The binder, an antibody Fv, covered a patch of a bacterial FHA domain-containing protein where short strands and the turn between them lay beside several loops. This surface mixed aromatic rings, prolines and aliphatic side chains with acidic and amide groups.

Target sequence: MSNEPRLPTLVNQATGERYVLNDPSIKMGRADDNQVILPDDGYASASHARIFWDNGIWWIEDLGSSNGTSVNDQLLTKPHQLAPLDVIKVGRTFFRIE

Starting Fv: VH: QVQLVESGGGVVRPGRSLRLSCAASGFTFSDYSMNWVRQAPGKGLEWVAYINPDGSRKYYRDSVKGRFTISRDDSKNTLYLQMNSLRTEDTAVYYCARTYFDFSGSSYGFSNMDVWGLGTTVTVSS VL: DIVMTQSPLSLSVTPGEPASISCRSSQSLLYFGGLNFLDWYLQKPGHSPQLLIYLASYRASGVPDRFSGSGSGTEYTLKISRVEAEDVGVYYCMQSLQYPLTFGQGTKLEIK

In silico complex, binder last:
Amino acid sequence: MSNEPRLPTLVNQATGERYVLNDPSIKMGRADDNQVILPDDGYASASHARIFWDNGIWWIEDLGSSNGTSVNDQLLTKPHQLAPLDVIKVGRTFFRIE
Amino acid sequence: QVQLVESGGGVVRPGRSLRLSCAASGFTFSDYSMNWVRQAPGKGLEWVAYINPDGSRKYYRDSVKGRFTISRDDSKNTLYLQMNSLRTEDTAVYYCARTYFDFSGSSYGFSNMDVWGLGTTVTVSS
Amino acid sequence: DIVMTQSPLSLSVTPGEPASISCRSSQSLLYFGGLNFLDWYLQKPGHSPQLLIYLASYRASGVPDRFSGSGSGTEYTLKISRVEAEDVGVYYCMQSLQYPLTFGQGTKLEIK
């Protein structure tokens, strides 16, 4: 059995698609160089938001997107420490982190 | 094989400056977060400062904010602590320590300060 | 800041007997995956600290299985099932959930 911590999972609330946070930096946006790609979300910027791991803590930050990034209906103005079951909005797409 | 070695400690008067170095070997330094932790004579451990891998995030204990600067030079595999306006209460052994962080294959691991240096002594006295 | 309180601060143990050290945090250290962001370190006399336990209950590489960690939320325990002479030193808990990172006061373990 592994002694490794379990990784959080990002779940698209509309589609049920799951993204395991298995990289210290996970970009989200419309462009194909993102790890979470939202090609059909017209309200998402090409490089919209980034989830990153820093010393055991998962954070999310907006990357200067046109429509902003929200967590639990609050628009981000600085990097935000994620908590389990937070709901993240990028463009028109909602994710829950588990 | 993994090793951290601090240097740059010494005896200085209050108000003066010192720069500590921590030389890393045996691992990919640029992938790791780094910490400074200190221990005053006969006392417990006290975290001082943190820097993430790309240097974009730095944190300090309140008593050193504005006086100490943590930095890194990945081309030299070296961590630094610039200590300005030193006070007698800064007298301690200073350790560098790396944060364990491994995203390899399908696995992920985390622990704090899995490798520590040997320490370097800073004495601030009049 | 998260305050870490250890008890006892000093412990004298007969070789072969168990030892238990408690650590309390001023707020919960529980995070994703049900993980508790609490580490234990041992500093042997004349040496640098070494990691024993991370995430409350995971043993670091090379740490004997007589060391075990447990707890959740605000209360944590390090146990040594049978103390050996090499276990002498000062034990520290540390929270890794928030900056500033904070240590407990330390527990000195000695052999009777």

Every structure and binding effect described here was computed, not measured. Binder residues carry H: or L: for the heavy or light chain, target residues have no prefix, and numbering is sequential along each chain. Each candidate was made from, and compared with, the best design so far, called the parent.

## Candidate 1: H:F103G + L:Q98H

With H:F103G + L:Q98H, computed binding went down sharply. In the parent, H:Phe103 of CDR-H3 lay against Asn22, Asp23, Pro24 and Trp58, whereas L:Gln98 of CDR-L3 had no lasting contact. The candidate could not be placed reliably on the target. Loss of the ring was a plausible cause, but the pair did not separate the two effects.

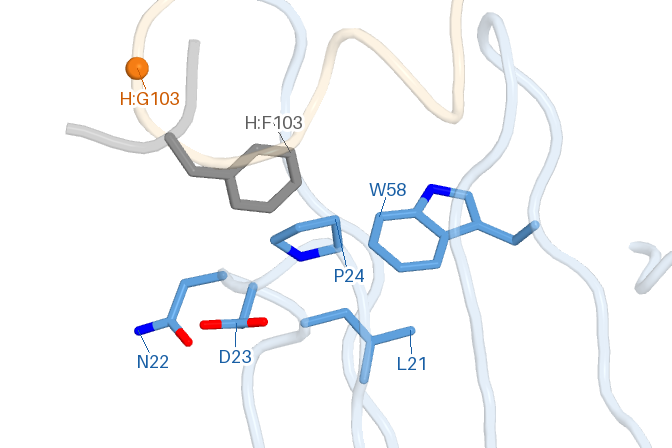
H:F103G overlaid on the parent's pose, with the old side chain gray, the new residue orange, and target residues including Pro24 and Trp58 blue. Dashes in these pictures mark polar contacts in a single prediction; the text goes by what most predictions agree on, which may be fewer bonds.

## Candidate 2: H:F101N

The H:F101N candidate was predicted to bind more tightly and became the parent. Asparagine kept this CDR-H3 position's packing against Trp53 and added a hydrogen bond to Asn55, suggesting that a small amide suited the polar turn better than a phenyl ring. Elsewhere, contacts formed with Trp59 and Ile57, while H:Phe110 left Asn55 and L:Leu55 left Pro5.

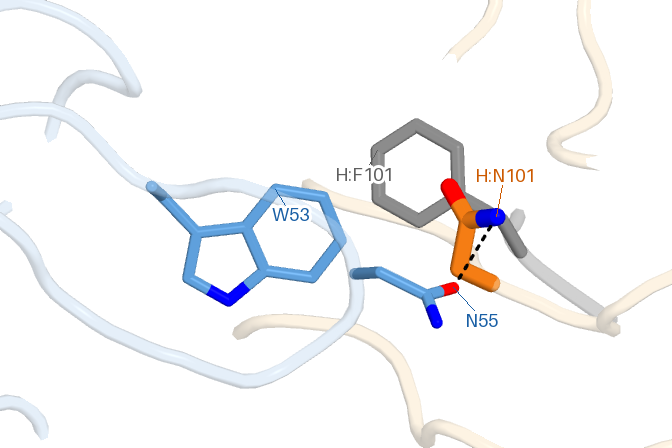
H:F101N beside Trp53 and Asn55, with the earlier binder overlaid on the new pose.

## Candidate 3: H:S106R + L:L35K

Combining H:S106R + L:L35K greatly weakened predicted binding. H:Ser106 of CDR-H3 had only grazed Leu7, and L:Leu35 of CDR-L1 had rested on Pro5. No dependable complex emerged. Both substitutions put long, charged side chains near nonpolar ones, so either could have been responsible.

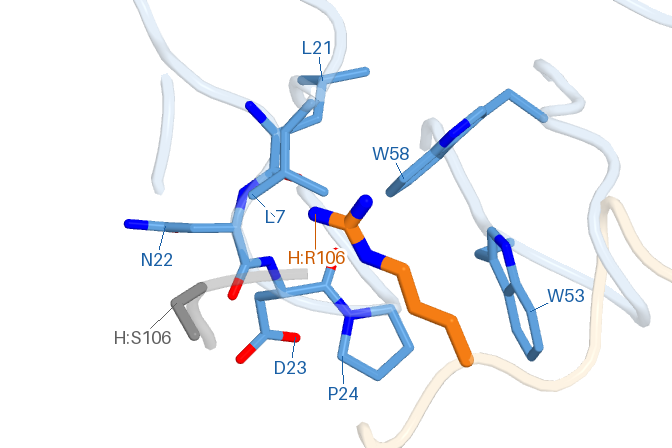
H:S106R on the parent's pose, near Leu7, Asp23 and Trp58.

## Candidate 4: H:F103W

H:F103W sent computed binding far down. The phenylalanine had fitted between the Asn22–Pro24 loop and the rings of Trp53 and Trp58. Tryptophan preserved aromatic character but left the binding geometry uncertain, perhaps because its larger ring did not fit that space.

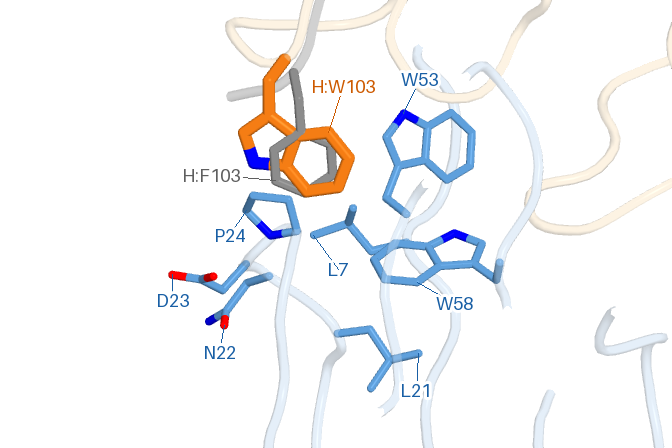
H:F103W among Asn22, Asp23, Pro24, Trp53 and Trp58.

## Candidate 5: L:L97M

After L:L97M, predicted binding was essentially unchanged, and the parent was kept. Both residues at this CDR-L3 position hydrogen-bonded to Gln81 through their backbone, which probably made the side chain less important. Elsewhere, H:Arg57 lost its packing against Trp59 and approached the similarly charged Arg50.

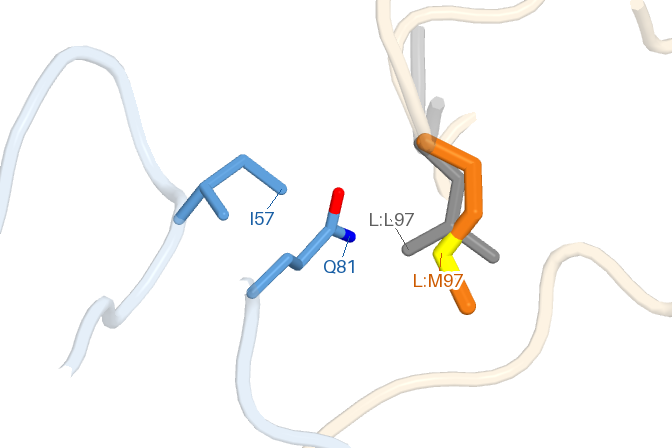
L:L97M with Ile57 and Gln81.

## Candidate 6: H:Y108W

The Fv carrying H:Y108W was predicted to bind much more weakly. H:Tyr108 of CDR-H3 had leaned on Leu7 and Trp53, but with tryptophan no convincing arrangement was found. The broader indole may have crowded these neighbors.

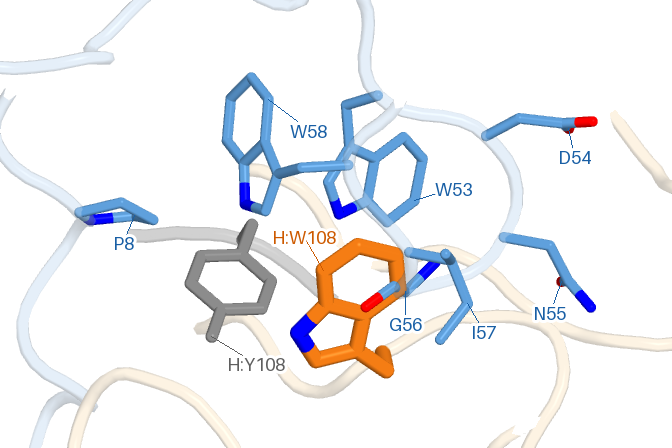
H:Y108W on the parent's pose, near Pro8, Trp53 and Trp58.

## Candidate 7: H:S106F

Computed binding fell steeply with H:S106F. Serine had just brushed Leu7, and although phenylalanine offered more nonpolar surface, the Fv no longer had a well-defined position. Together with the earlier arginine-containing pair, this suggested little room for bulk here.

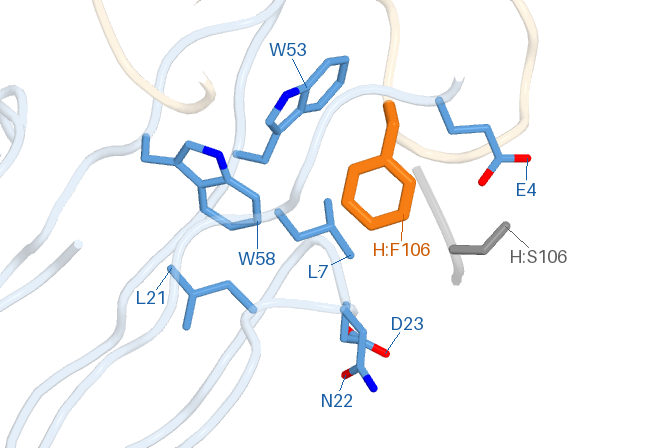
H:S106F on the parent's pose, near Glu4, Leu7 and Trp53.

## Candidate 8: H:N101F + L:G33N

The pair H:N101F + L:G33N was predicted to bind far more weakly. H:Asn101 had contacted Trp53 and hydrogen-bonded to Asn55, while L:Gly33 of CDR-L1 had scarcely reached Arg6. The new complex was too uncertain to read. Because the starting design had formed an interface with H:Phe101, the reversion alone seemed an incomplete explanation, and CDR-L1 may have needed glycine's small size or flexibility.

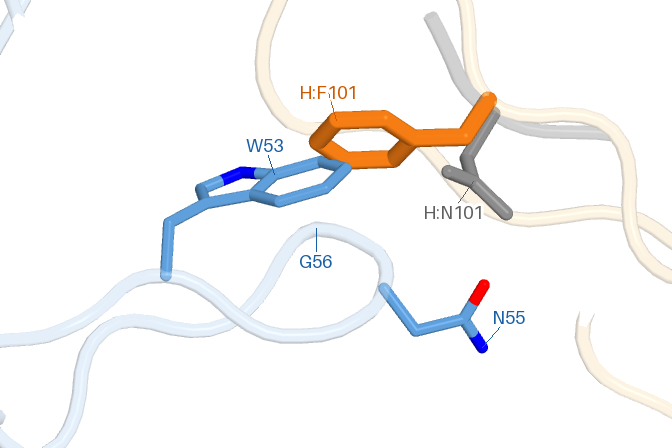
H:N101F on the parent's pose, beside Trp53, Asn55 and Gly56.

## Candidate 9: H:F103G

On its own, H:F103G brought computed binding down severely. Glycine removed the ring that had bridged the Asn22–Pro24 loop, Trp53 and Trp58, and no reliable placement remained. This substitution was thus damaging without L:Q98H. With tryptophan also disfavored, the site appeared to need a side chain of about phenylalanine's size.

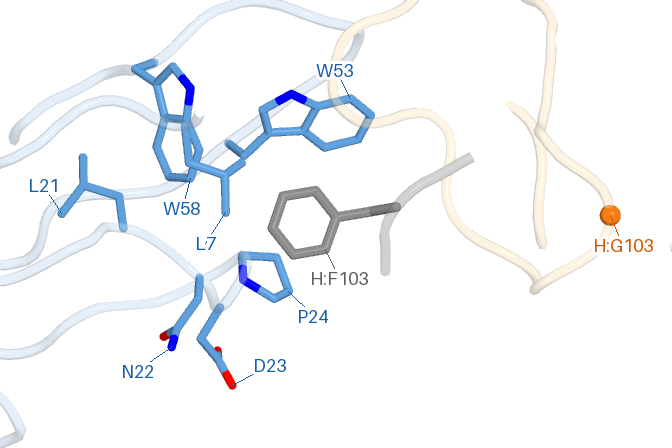
H:F103G on the parent's pose, facing Asn22, Pro24, Trp53 and Trp58.

## Candidate 10: H:Y59L

H:Y59L gave much weaker predicted binding. The CDR-H2 tyrosine had rested against Trp59, whereas the leucine variant yielded no trustworthy complex. A shorter, branched side chain presumably could not replace the contact between two aromatic rings.

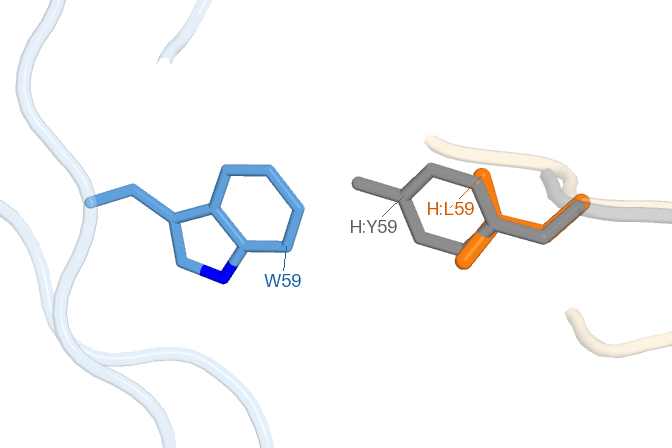
H:Y59L on the parent's pose, next to Trp59.

## Candidate 11: H:R57L

Computed binding went up with H:R57L, which joined H:F101N in the parent. In CDR-H2, arginine had contacted Phe52, Asp54 and Trp59 and formed a salt bridge with Asp54. Leucine retained only the packing against Phe52 and Asp54, while H:Asn101 switched its hydrogen bond from Asn55 to Asp54. An exposed salt bridge often barely repays the cost of shedding water and ordering a long side chain, so a compact nonpolar neighbor for Phe52 may have been worth more.

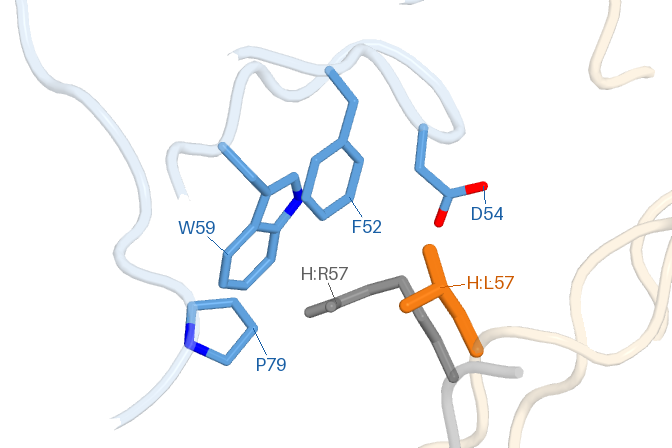
H:R57L with Phe52, Asp54 and Trp59.

## Candidate 12: L:Y31A

With L:Y31A, the Fv was predicted to bind much more weakly. This CDR-L1 tyrosine had lain against Ile57 and Pro84 and hydrogen-bonded to the backbone of Trp58 and Leu82. Alanine offered neither ring nor hydroxyl, which likely explained why the candidate found no clear seat on the target.

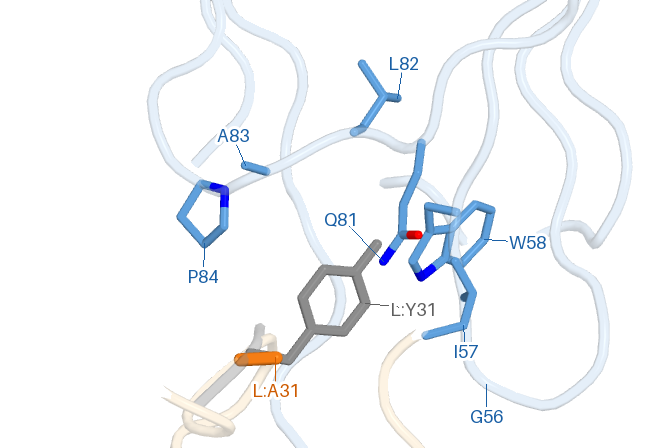
L:Y31A on the parent's pose, near Ile57, Trp58, Leu82 and Pro84.

## Candidate 13: H:D102K + L:S96I

Together, H:D102K + L:S96I raised computed binding, and both were carried forward. Before and after substitution, the CDR-H3 position only skimmed Trp53 and the CDR-L3 position only skimmed Ile57, so their own contacts did not explain the gain. Elsewhere, H:Asn52 gained a hydrogen bond to Asp54 and L:Phe32 settled against Leu82. The effect may have been indirect, and neither substitution could be credited alone.

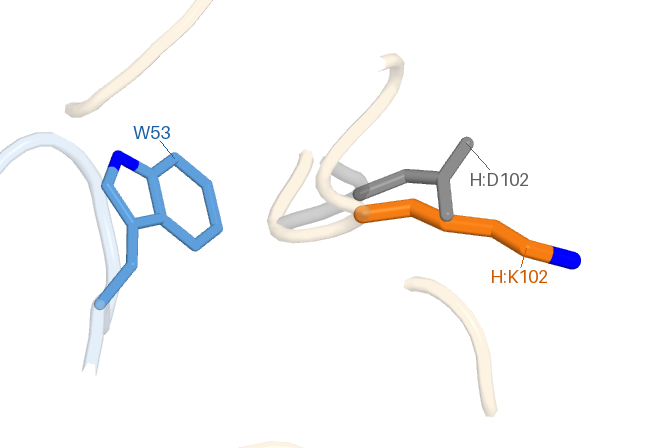
H:D102K near Trp53.

## Candidate 14: H:Y100L

A large drop in computed binding followed H:Y100L. The CDR-H3 tyrosine had made only glancing contact with Asn55, and leucine made no persistent contact. However, the hydrogen bond from H:Asn52 to Asp54 disappeared, as did the packing of H:Asn101 against Trp53 and L:Tyr99 against Trp59. The tyrosine probably supported the surrounding loops.

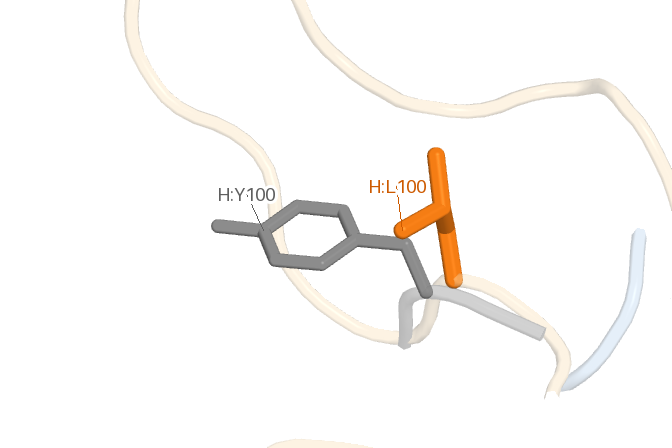
H:Y100L with the parent overlaid on the new pose and no target residue near enough to draw.

## Candidate 15: L:Y31F + L:F37N

The L:Y31F + L:F37N candidate was predicted to bind far more weakly. Lacking the hydroxyl, L:Phe31 lost the hydrogen bonds to the Trp58 and Leu82 backbone and touched the target only lightly. L:Asn37, also in CDR-L1, lost the phenylalanine's packing against Gly56 and Ile57. New contacts from H:Thr99 and H:Ser111 to Asn55, and from L:Tyr99 to Ile57, apparently did not compensate. Each substitution's share remained unknown.

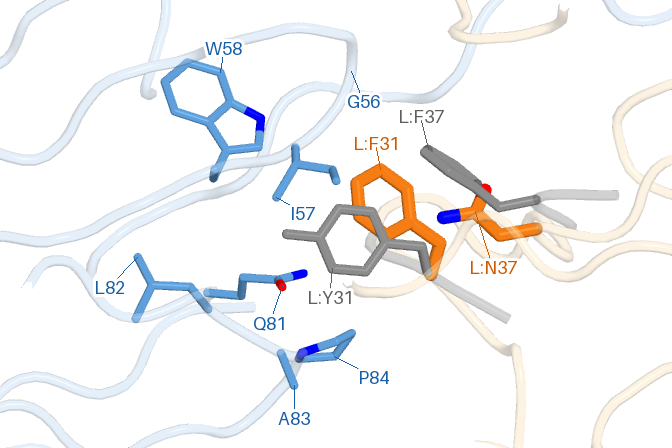
L:Y31F + L:F37N with Gly56, Ile57, Trp58, Leu82 and Pro84.

## What the predictions favored

The best design was candidate 13, carrying H:R57L + H:F101N + H:D102K + L:S96I. It had a confidently modelled interface and was predicted to bind far more tightly than the starting Fv.

Final Fv: VH: QVQLVESGGGVVRPGRSLRLSCAASGFTFSDYSMNWVRQAPGKGLEWVAYINPDGSLKYYRDSVKGRFTISRDDSKNTLYLQMNSLRTEDTAVYYCARTYNKFSGSSYGFSNMDVWGLGTTVTVSS VL: DIVMTQSPLSLSVTPGEPASISCRSSQSLLYFGGLNFLDWYLQKPGHSPQLLIYLASYRASGVPDRFSGSGSGTEYTLKISRVEAEDVGVYYCMQILQYPLTFGQGTKLEIK

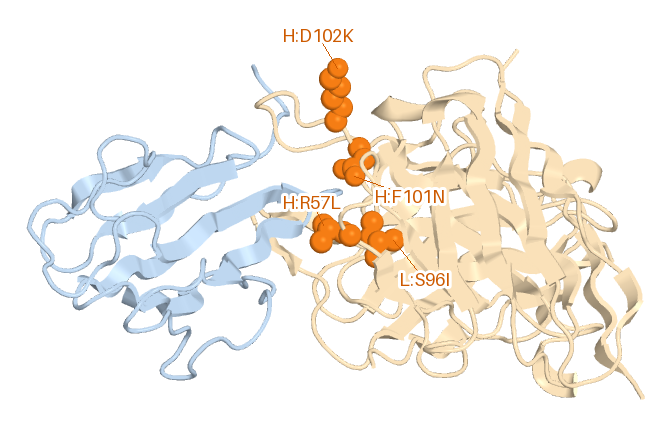
The final complex, with the target pale blue, the binder pale orange and the side chains that differ from the start as orange spheres.

The predictions favored closely fitted aromatic side chains: H:Phe103 between the Asn22–Pro24 loop and the target's Trp53 and Trp58, H:Tyr108 by Pro5, H:Tyr59 on Trp59, and L:Tyr31 reaching the backbone of Trp58 and Leu82. L:Phe32, L:Phe37 and H:Phe110 added packing, though none was varied alone. Around Asp54 and Asn55, small hydrogen-bonding groups such as H:Asn101 appeared to suit the surface, while leucine was preferred to arginine beside Phe52. H:Lys102 and L:Ile96 were supported only as a pair.

The predictions argued against removing the tested contact rings, enlarging H:Phe103 or H:Tyr108 to tryptophan, and adding bulk at H:Ser106 or, less certainly, L:Gly33. They also favored keeping H:Tyr100, even though it hardly met the target.